Scientist: The target is RsfS, the ribosomal silencing factor from Tissierellia, possibly just one domain of it, and the binder is a 94-residue minibinder.

The target sequence is MANLQEQIQAITQACQDKKASDIDVLPVGKMTSLTEYFVLASGNSTAQVDAIADAVIEKMEDLGIEPSHRQGQREARWIVLDFGDVIVHIFHREERDYYGLERLWKKDREEDHEED

The starting binder is MELNIDIKKVKNDEELIKFILEVRKDLKKLISSADLSDEQREELKDILYGMMRYILAQYYDEGDLEKAIKEIVEFIEKFLEYIKEEAELNKENQ

The predicted pose of the binder on its target:
């Protein structure tokens, strides 16, 4: 299995190959036992967000690693890929504003509601 | 931050989301009030929101409410400890 540095490099390279913006690597291991790092990346369109996610999955597959969980809105505005020691967050650029978290989760549940 | 929320009160998706939003609100206040740099504050906000999103994503996949609550509680405890440690280091460097 590729070590953690190799995994992060593969993930960030996949993001760069798809022209992702605002790529950040955040150490979270002191704040949770669930993972060691977040990698954040943004795309300017849902198509680009999907492409970034696909590239990350493919690059990690080349290392023999599949995501244990993957979750995104059907509109691909905030995708989460869980690789165990690394969690990858891929945002549509407009969704990187964290103030709308409640709105995002309501839309993800397919509710026919106005946003609160 | 002491967690006074009885996990028996969180029994469904709506109550879990409400719990997550309440935790987010409380921890954002702590980040804003702690003796931290602006860079540290932004990093911690990213981590807070990313963690809440991740735990909710796992919940959507697995449907294990008790596990989701436990993961949130663990995160809060470690997050508070981390902020306290960083704030103390910042005071010592003044």
């Amino acid at each position: 299995m590729a070590n953690l540095q190799e995994q992060i490099q593969a993930i960030t390279q996949a993001c760069q190959d798809k022209k992702a913006s605002d790529i950040d690597v955040l150490p979270v291991g002191k704040m949770t036992s669930l993972t060691e790092y977040f990698v954040l990346a943004s795309g300017n369109s849902t198509a680009q967000v999907d492409a970034i996610a696909d590239a990350v999955i493919e690059k990690m597959e080349d290392l023999g690693i599949e995501p244990s969980h993957r979750q995104g809105q059907r509109e691909a505005r905030w995708i989460v890929l869980d690789f165990g020691d690394v969690i990858v967050h891929i945002f549509h650029r407009e969704e990187r504003d964290y103030y709308g978290l409640e709105r995002l989760w309501k839309k993800d549940r397919e509710e026919d509601h106005e946003e609160d | 931050m002491e967690l006074n929320i009885d996990i028996k009160k969180v029994k469904n998706d709506e109550e879990l989301i409400k719990f997550i939003l309440e935790v987010r609100k409380d921890l954002k206040k702590l980040i804003s009030s702690a003796d931290l740099s602006d860079e540290q504050r932004e990093e911690l906000k990213d981590i807070l929101y990313g963690m809440m999103r991740y735990i909710l994503a796992q919940y959507y996949d697995e449907g294990d409410l008790e596990k989701a609550i436990k993961e949130i509680v663990e995160f809060i405890e470690k997050f508070l400890e981390y902020i306290k440690e960083e704030a103390e280091l910042n005071k010592e460097n003044q």

Where does it sit?

Colleague: It covers target strands carrying L26, F38, L40, W78 and H89, a loop with M31 and L34, and a helical stretch with L101 and W105. The binder's second helix supplies most contacts, with the first and third on either side. Every structure and outcome here is computed rather than measured.

Scientist: Is the R53I variant predicted to improve on the starting design?

Colleague: No, it is a step backward. On the second helix, R53 lies against target W78, V80 and H89 and hydrogen-bonds to the W78 backbone. Isoleucine keeps some packing and reaches target L101, but cannot make that bond, which may explain the loss.

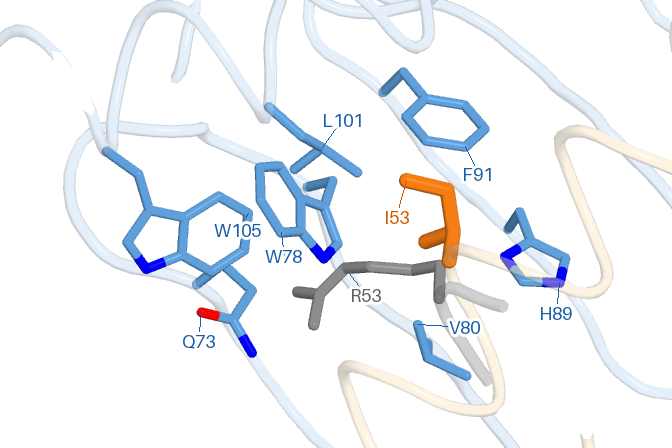
R53I near target W78, V80 and H89, with the old side chain gray, the new one orange and target residues blue. Throughout, dashed lines are the polar contacts of just the one model drawn; the text follows the consensus of the predictions, so the two can differ.

Scientist: Is F75Y likely to gain or lose affinity?

Colleague: Likely to lose a great deal. F75, on the third helix, rests against target M31, and with tyrosine no reliable pose emerges. The added hydroxyl may suit this greasy contact poorly.

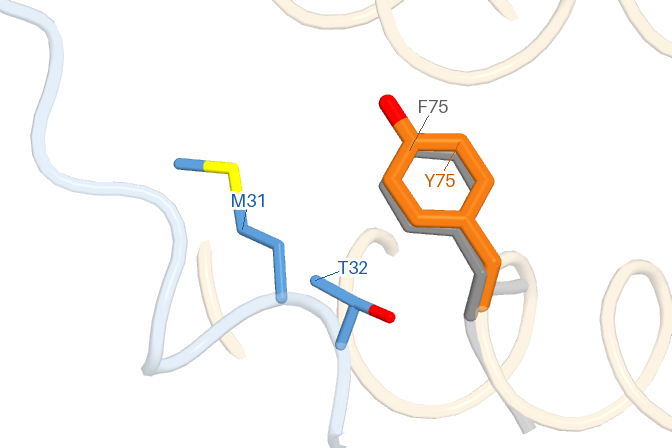
F75Y beside target M31 and T32.

Scientist: What happens to binding with R53H, Q58L, E71I and E74L?

Colleague: It probably deteriorates sharply. The binder cannot be placed with confidence. The mutations remove the side chains that hydrogen-bond to target W78 and S33 and alter the contact with target L34, but none can be blamed individually.

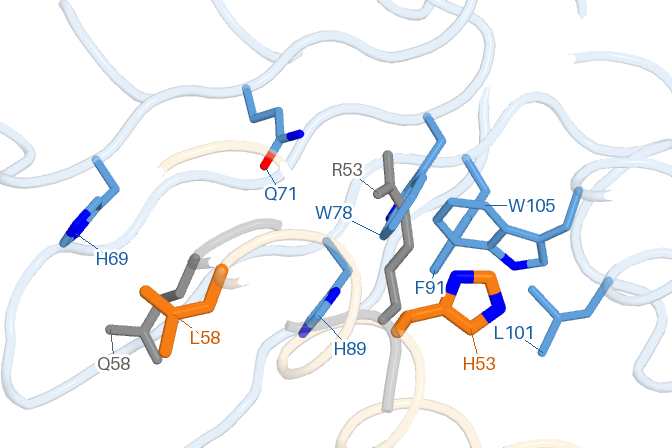
R53H and Q58L near target H69, Q71 and W78.

Scientist: True or false: D13Y would outperform the current lead.

Colleague: False, it is predicted to underperform. Neither residue at this first-helix position holds a steady target contact. Binder R24 loses its packing on target L101, but the link to the mutation is unclear.

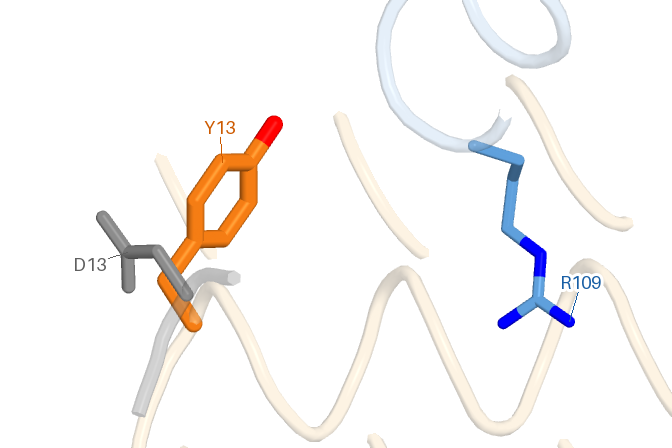
D13Y with target R109.

Scientist: Is the effect of Y49F on affinity positive, negative or null?

Colleague: Null, as predicted. Y49, on the second helix, lies against target Y98 and L101, whereas phenylalanine only grazes target W78 and R96. New packing by binder L56 and Y60 may compensate.

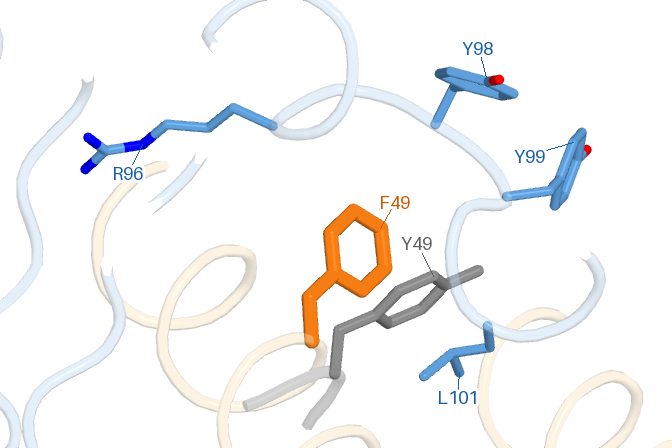
Y49F near target R96, Y98 and L101.

Scientist: Are G50L, R53V, L56M and E74I together predicted to be an improvement?

Colleague: No, a large step backward, with no dependable pose. They add bulk near target F38, change the contact with target W105, and remove hydrogen-bonding side chains at binder 53 and 74. Their effects cannot be separated.

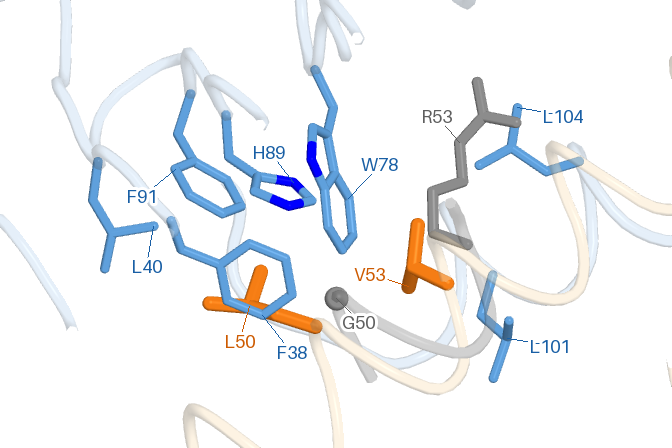
R53V and G50L near target F38, W78 and H89.

Scientist: Assess the variant with R53M, Y60Q, E74N and I76A.

Colleague: Affinity probably holds. M53 packs against target W78 and L101 without arginine's hydrogen bond, and N74 lets go of target S33. Q60 only brushes the target, and A76 stays clear. Binder Y49 and G50 gain hydrogen bonds to the target, perhaps offsetting the losses.

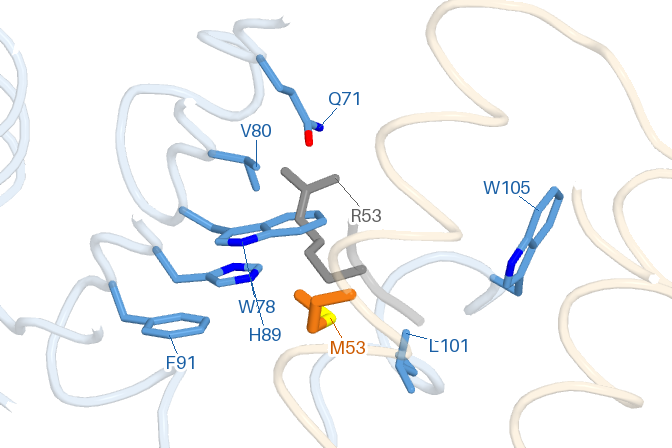
R53M near target W78 and L101.

Scientist: What happens when the binder carries R24F?

Colleague: Binding probably deteriorates badly. R24, on the first helix, leans on target L101. A ring might seem suited to a leucine neighbor, yet no convincing pose remains, and the contacts do not say why.

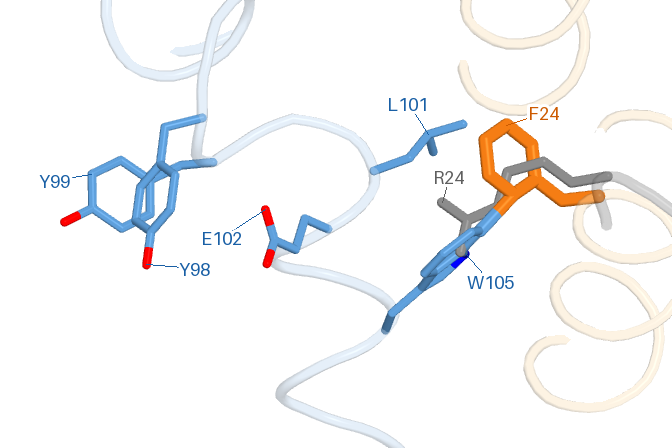
R24F near target Y98, L101 and E102.

Scientist: True or false: G50A, R53M, E71L and E74D together would beat the current lead.

Colleague: False, a tie is predicted. A50 packs against target F38 and L40, where glycine hardly makes contact, and L71 keeps the contact with target L34. That added packing may balance the hydrogen bonds lost at binder 53, 54 and 74.

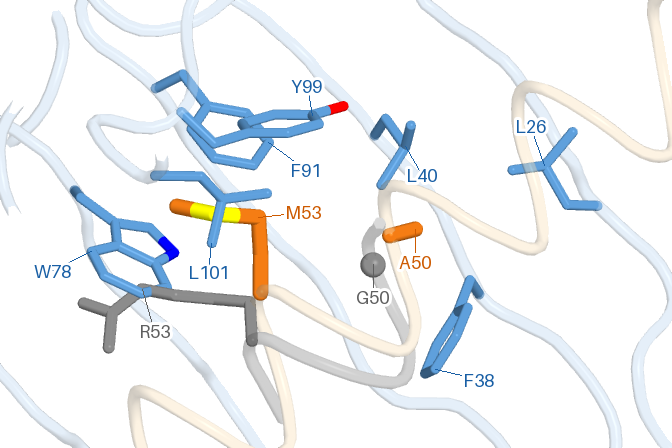
R53M and G50A near target F38, L40 and W78.

Scientist: Is the effect of D13E, R24Y, Y49V and F75Y positive, negative or null?

Colleague: Negative, in the prediction. E13 sits near the like-charged target D108, V49 trades target Y98 for W78, and binder E74 loses its bond to target S33. Yet Y24 packs against target Y98 and L101, and Y75 against target M31, so neither a ring at 24 nor tyrosine at 75 always prevents docking.

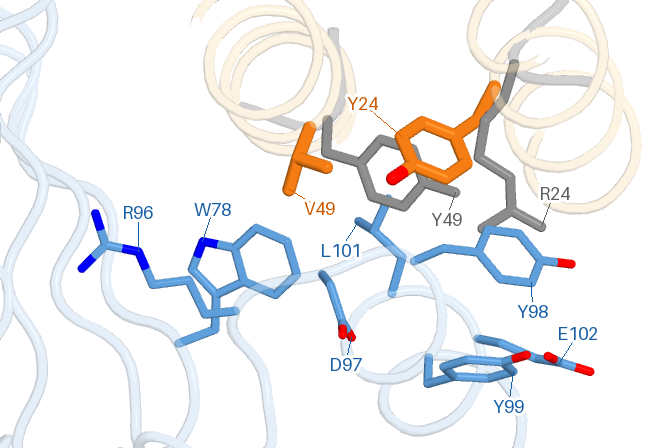
R24Y and Y49V near target W78, Y98 and L101.

Scientist: Is A57S predicted to improve on the current lead?

Colleague: Yes, and it becomes the current lead. Both alanine and serine at this second-helix position rest against target Q71. A small polar side chain may suit a glutamine neighbor, but the unchanged contact does not explain the gain.

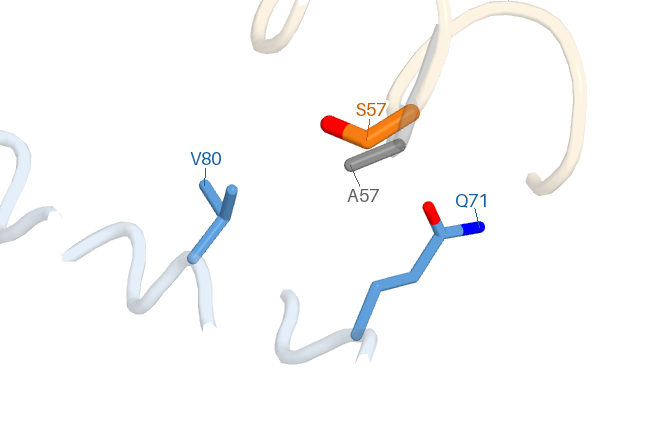
A57S beside target Q71 and V80.

Scientist: With S57 carried forward, is R53M likely to gain or lose affinity?

Colleague: Likely to lose. Methionine packs against target W78 and Y99, but gives up the W78 backbone bond and contact with target V80, H89 and L101. Other mutations may have masked this cost in the earlier M53 variants.

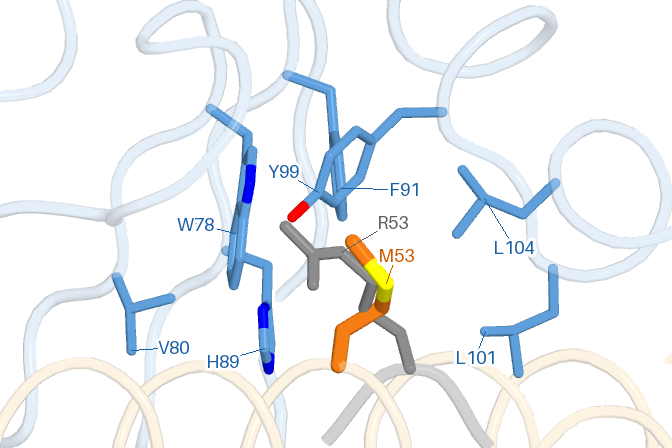
R53M near target W78, H89 and Y99.

Scientist: What happens with R24Q, E43I, R53K and F75R?

Colleague: Binding probably deteriorates greatly, and no trustworthy pose is found. All four original residues touch the target. Putting a charge against target M31 is one plausible cause, though it is not isolated.

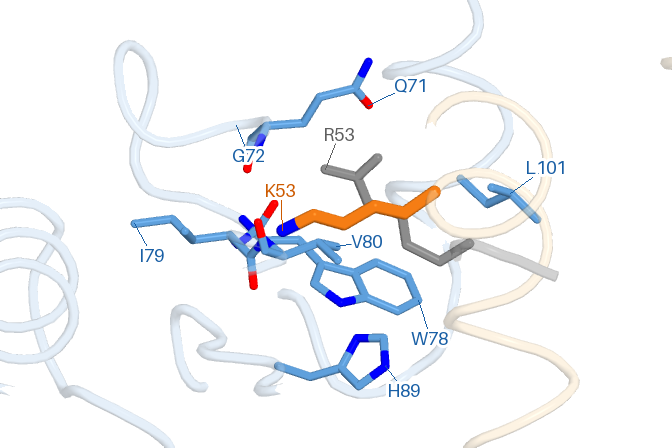
R53K near target W78, V80 and H89, with the variant laid onto the earlier design's pose.

Scientist: True or false: F75W would outperform the current lead.

Colleague: False, it is expected to underperform. The larger ring packs against target T32 instead of M31, and binder E74 loses its bond to target S33. Phenylalanine seems the better fit for this loop.

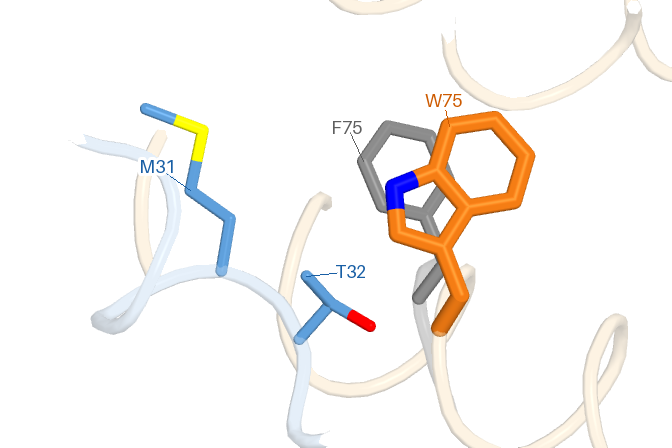
F75W beside target M31 and T32.

Scientist: Is the effect of E14K, L21V, G50F and Y60E positive, negative or null?

Colleague: Positive, as modelled, and this variant becomes the current lead. F50 packs against target F38, L40 and F91, plausibly filling space that glycine leaves empty. Binder R53 gains a salt bridge to target E95, and Y49 a hydrogen bond to the target D97 backbone. K14 makes no steady contact, V21 leaves target E102, and E60 gives up target W105 and R109. The ring is a tempting explanation, but it is never tested alone.

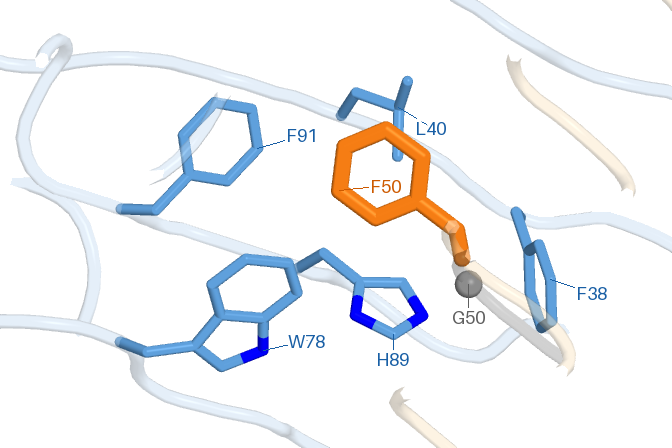
G50F near target F38, L40 and F91.

Scientist: Keeping those four, is M52A predicted to be an improvement?

Colleague: No, it is roughly equal, so M52 stays. Methionine has no lasting target contact here, while alanine touches target L101. Gains and losses nearby, including binder I55 leaving target L34, seem to cancel.

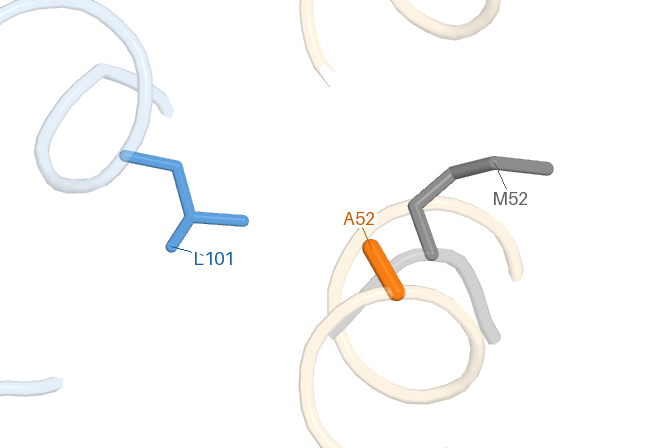
M52A beside target L101.

Scientist: Assess L56P, D61S, F79I and Y82F together.

Colleague: Likely to lose much affinity. The pose shifts, P56 abandons target L104, S61 makes no steady contact, and binder Y49 loses target D97 and Y98. I79 and F82 still touch target M31. Proline may distort the second helix, though the others could contribute.

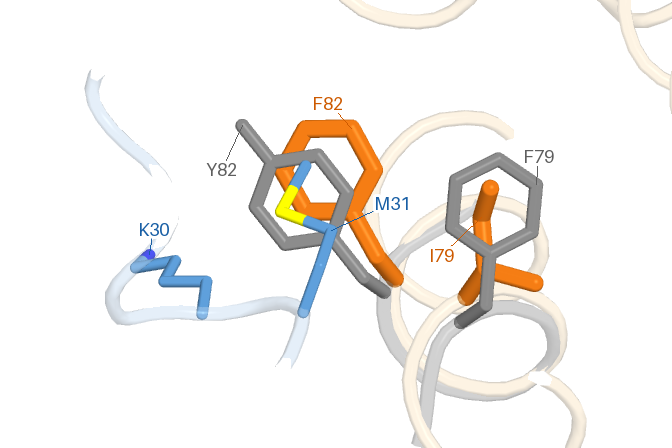
Y82F and F79I near target K30 and M31, with the old binder laid onto the new pose.

Scientist: What happens to binding with R53I in the current lead?

Colleague: It probably stays level, and R53 is kept. Isoleucine gives up the salt bridge to target E95 but packs against target W78, F91 and L101. Arginine already lacks its W78 backbone bond in this lead, which may be why replacing it costs less than before.

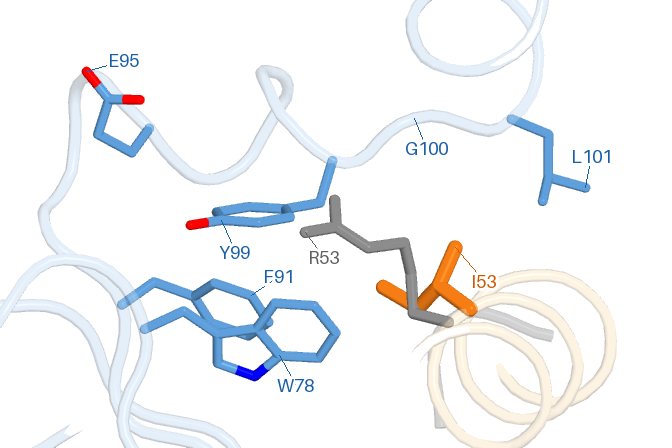
R53I near target W78, F91, E95 and L101.

Scientist: True or false: I20L, I47A, F50L and K78N together would outperform the current lead.

Colleague: False, the variant is predicted to fall far short. A47 keeps target M31 but loses L26 and V28, and binder R53 loses its salt bridge. L50 still packs against target F38, L40 and F91, N78 still touches target M31, and L20 stays out of contact. Shrinking I47 is a reasonable suspect, without proof.

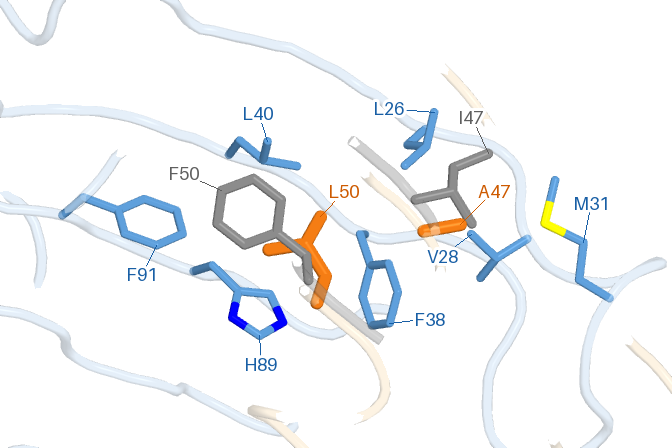
F50L and I47A near target L26, V28, F38 and F91.

Scientist: Which design is best overall?

Colleague: The one carrying E14K, L21V, G50F, A57S and Y60E. It is predicted to bind far better than the start, with a confidently modelled interface.

Its sequence is MELNIDIKKVKNDKELIKFIVEVRKDLKKLISSADLSDEQREELKDILYFMMRYILSQYEDEGDLEKAIKEIVEFIEKFLEYIKEEAELNKENQ

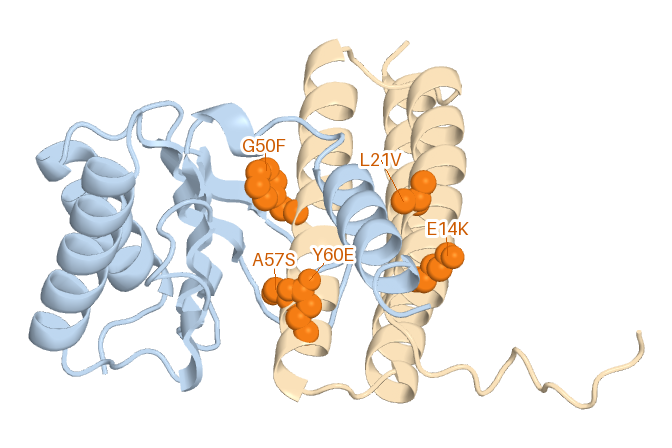
The whole final complex, with the target pale blue, the binder pale orange and side chains that differ from the start as orange spheres.

Scientist: What does this target want from a binder?

Colleague: The predictions favor a hydrophobic face on the second helix: binder I47 against target L26, V28 and M31, F50 against target F38, L40 and F91, and M51 and Y54 covering the neighboring strands and loop. On the third helix, binder F75, F79 and Y82 gather around target M31, with phenylalanine preferred to tyrosine or tryptophan at 75.

They also favor serine at binder 57 beside target Q71, and arginine at binder 24 near target Y98 and L101. Binder 53 needs to pack against target W78. Arginine there adds a polar contact, though isoleucine matches it in the final design's setting.

The predictions argue against phenylalanine at binder 24 and tyrosine at 13. Less certainly, since these come in groups, they discourage proline at 56, a charge at 75 and trimming I47.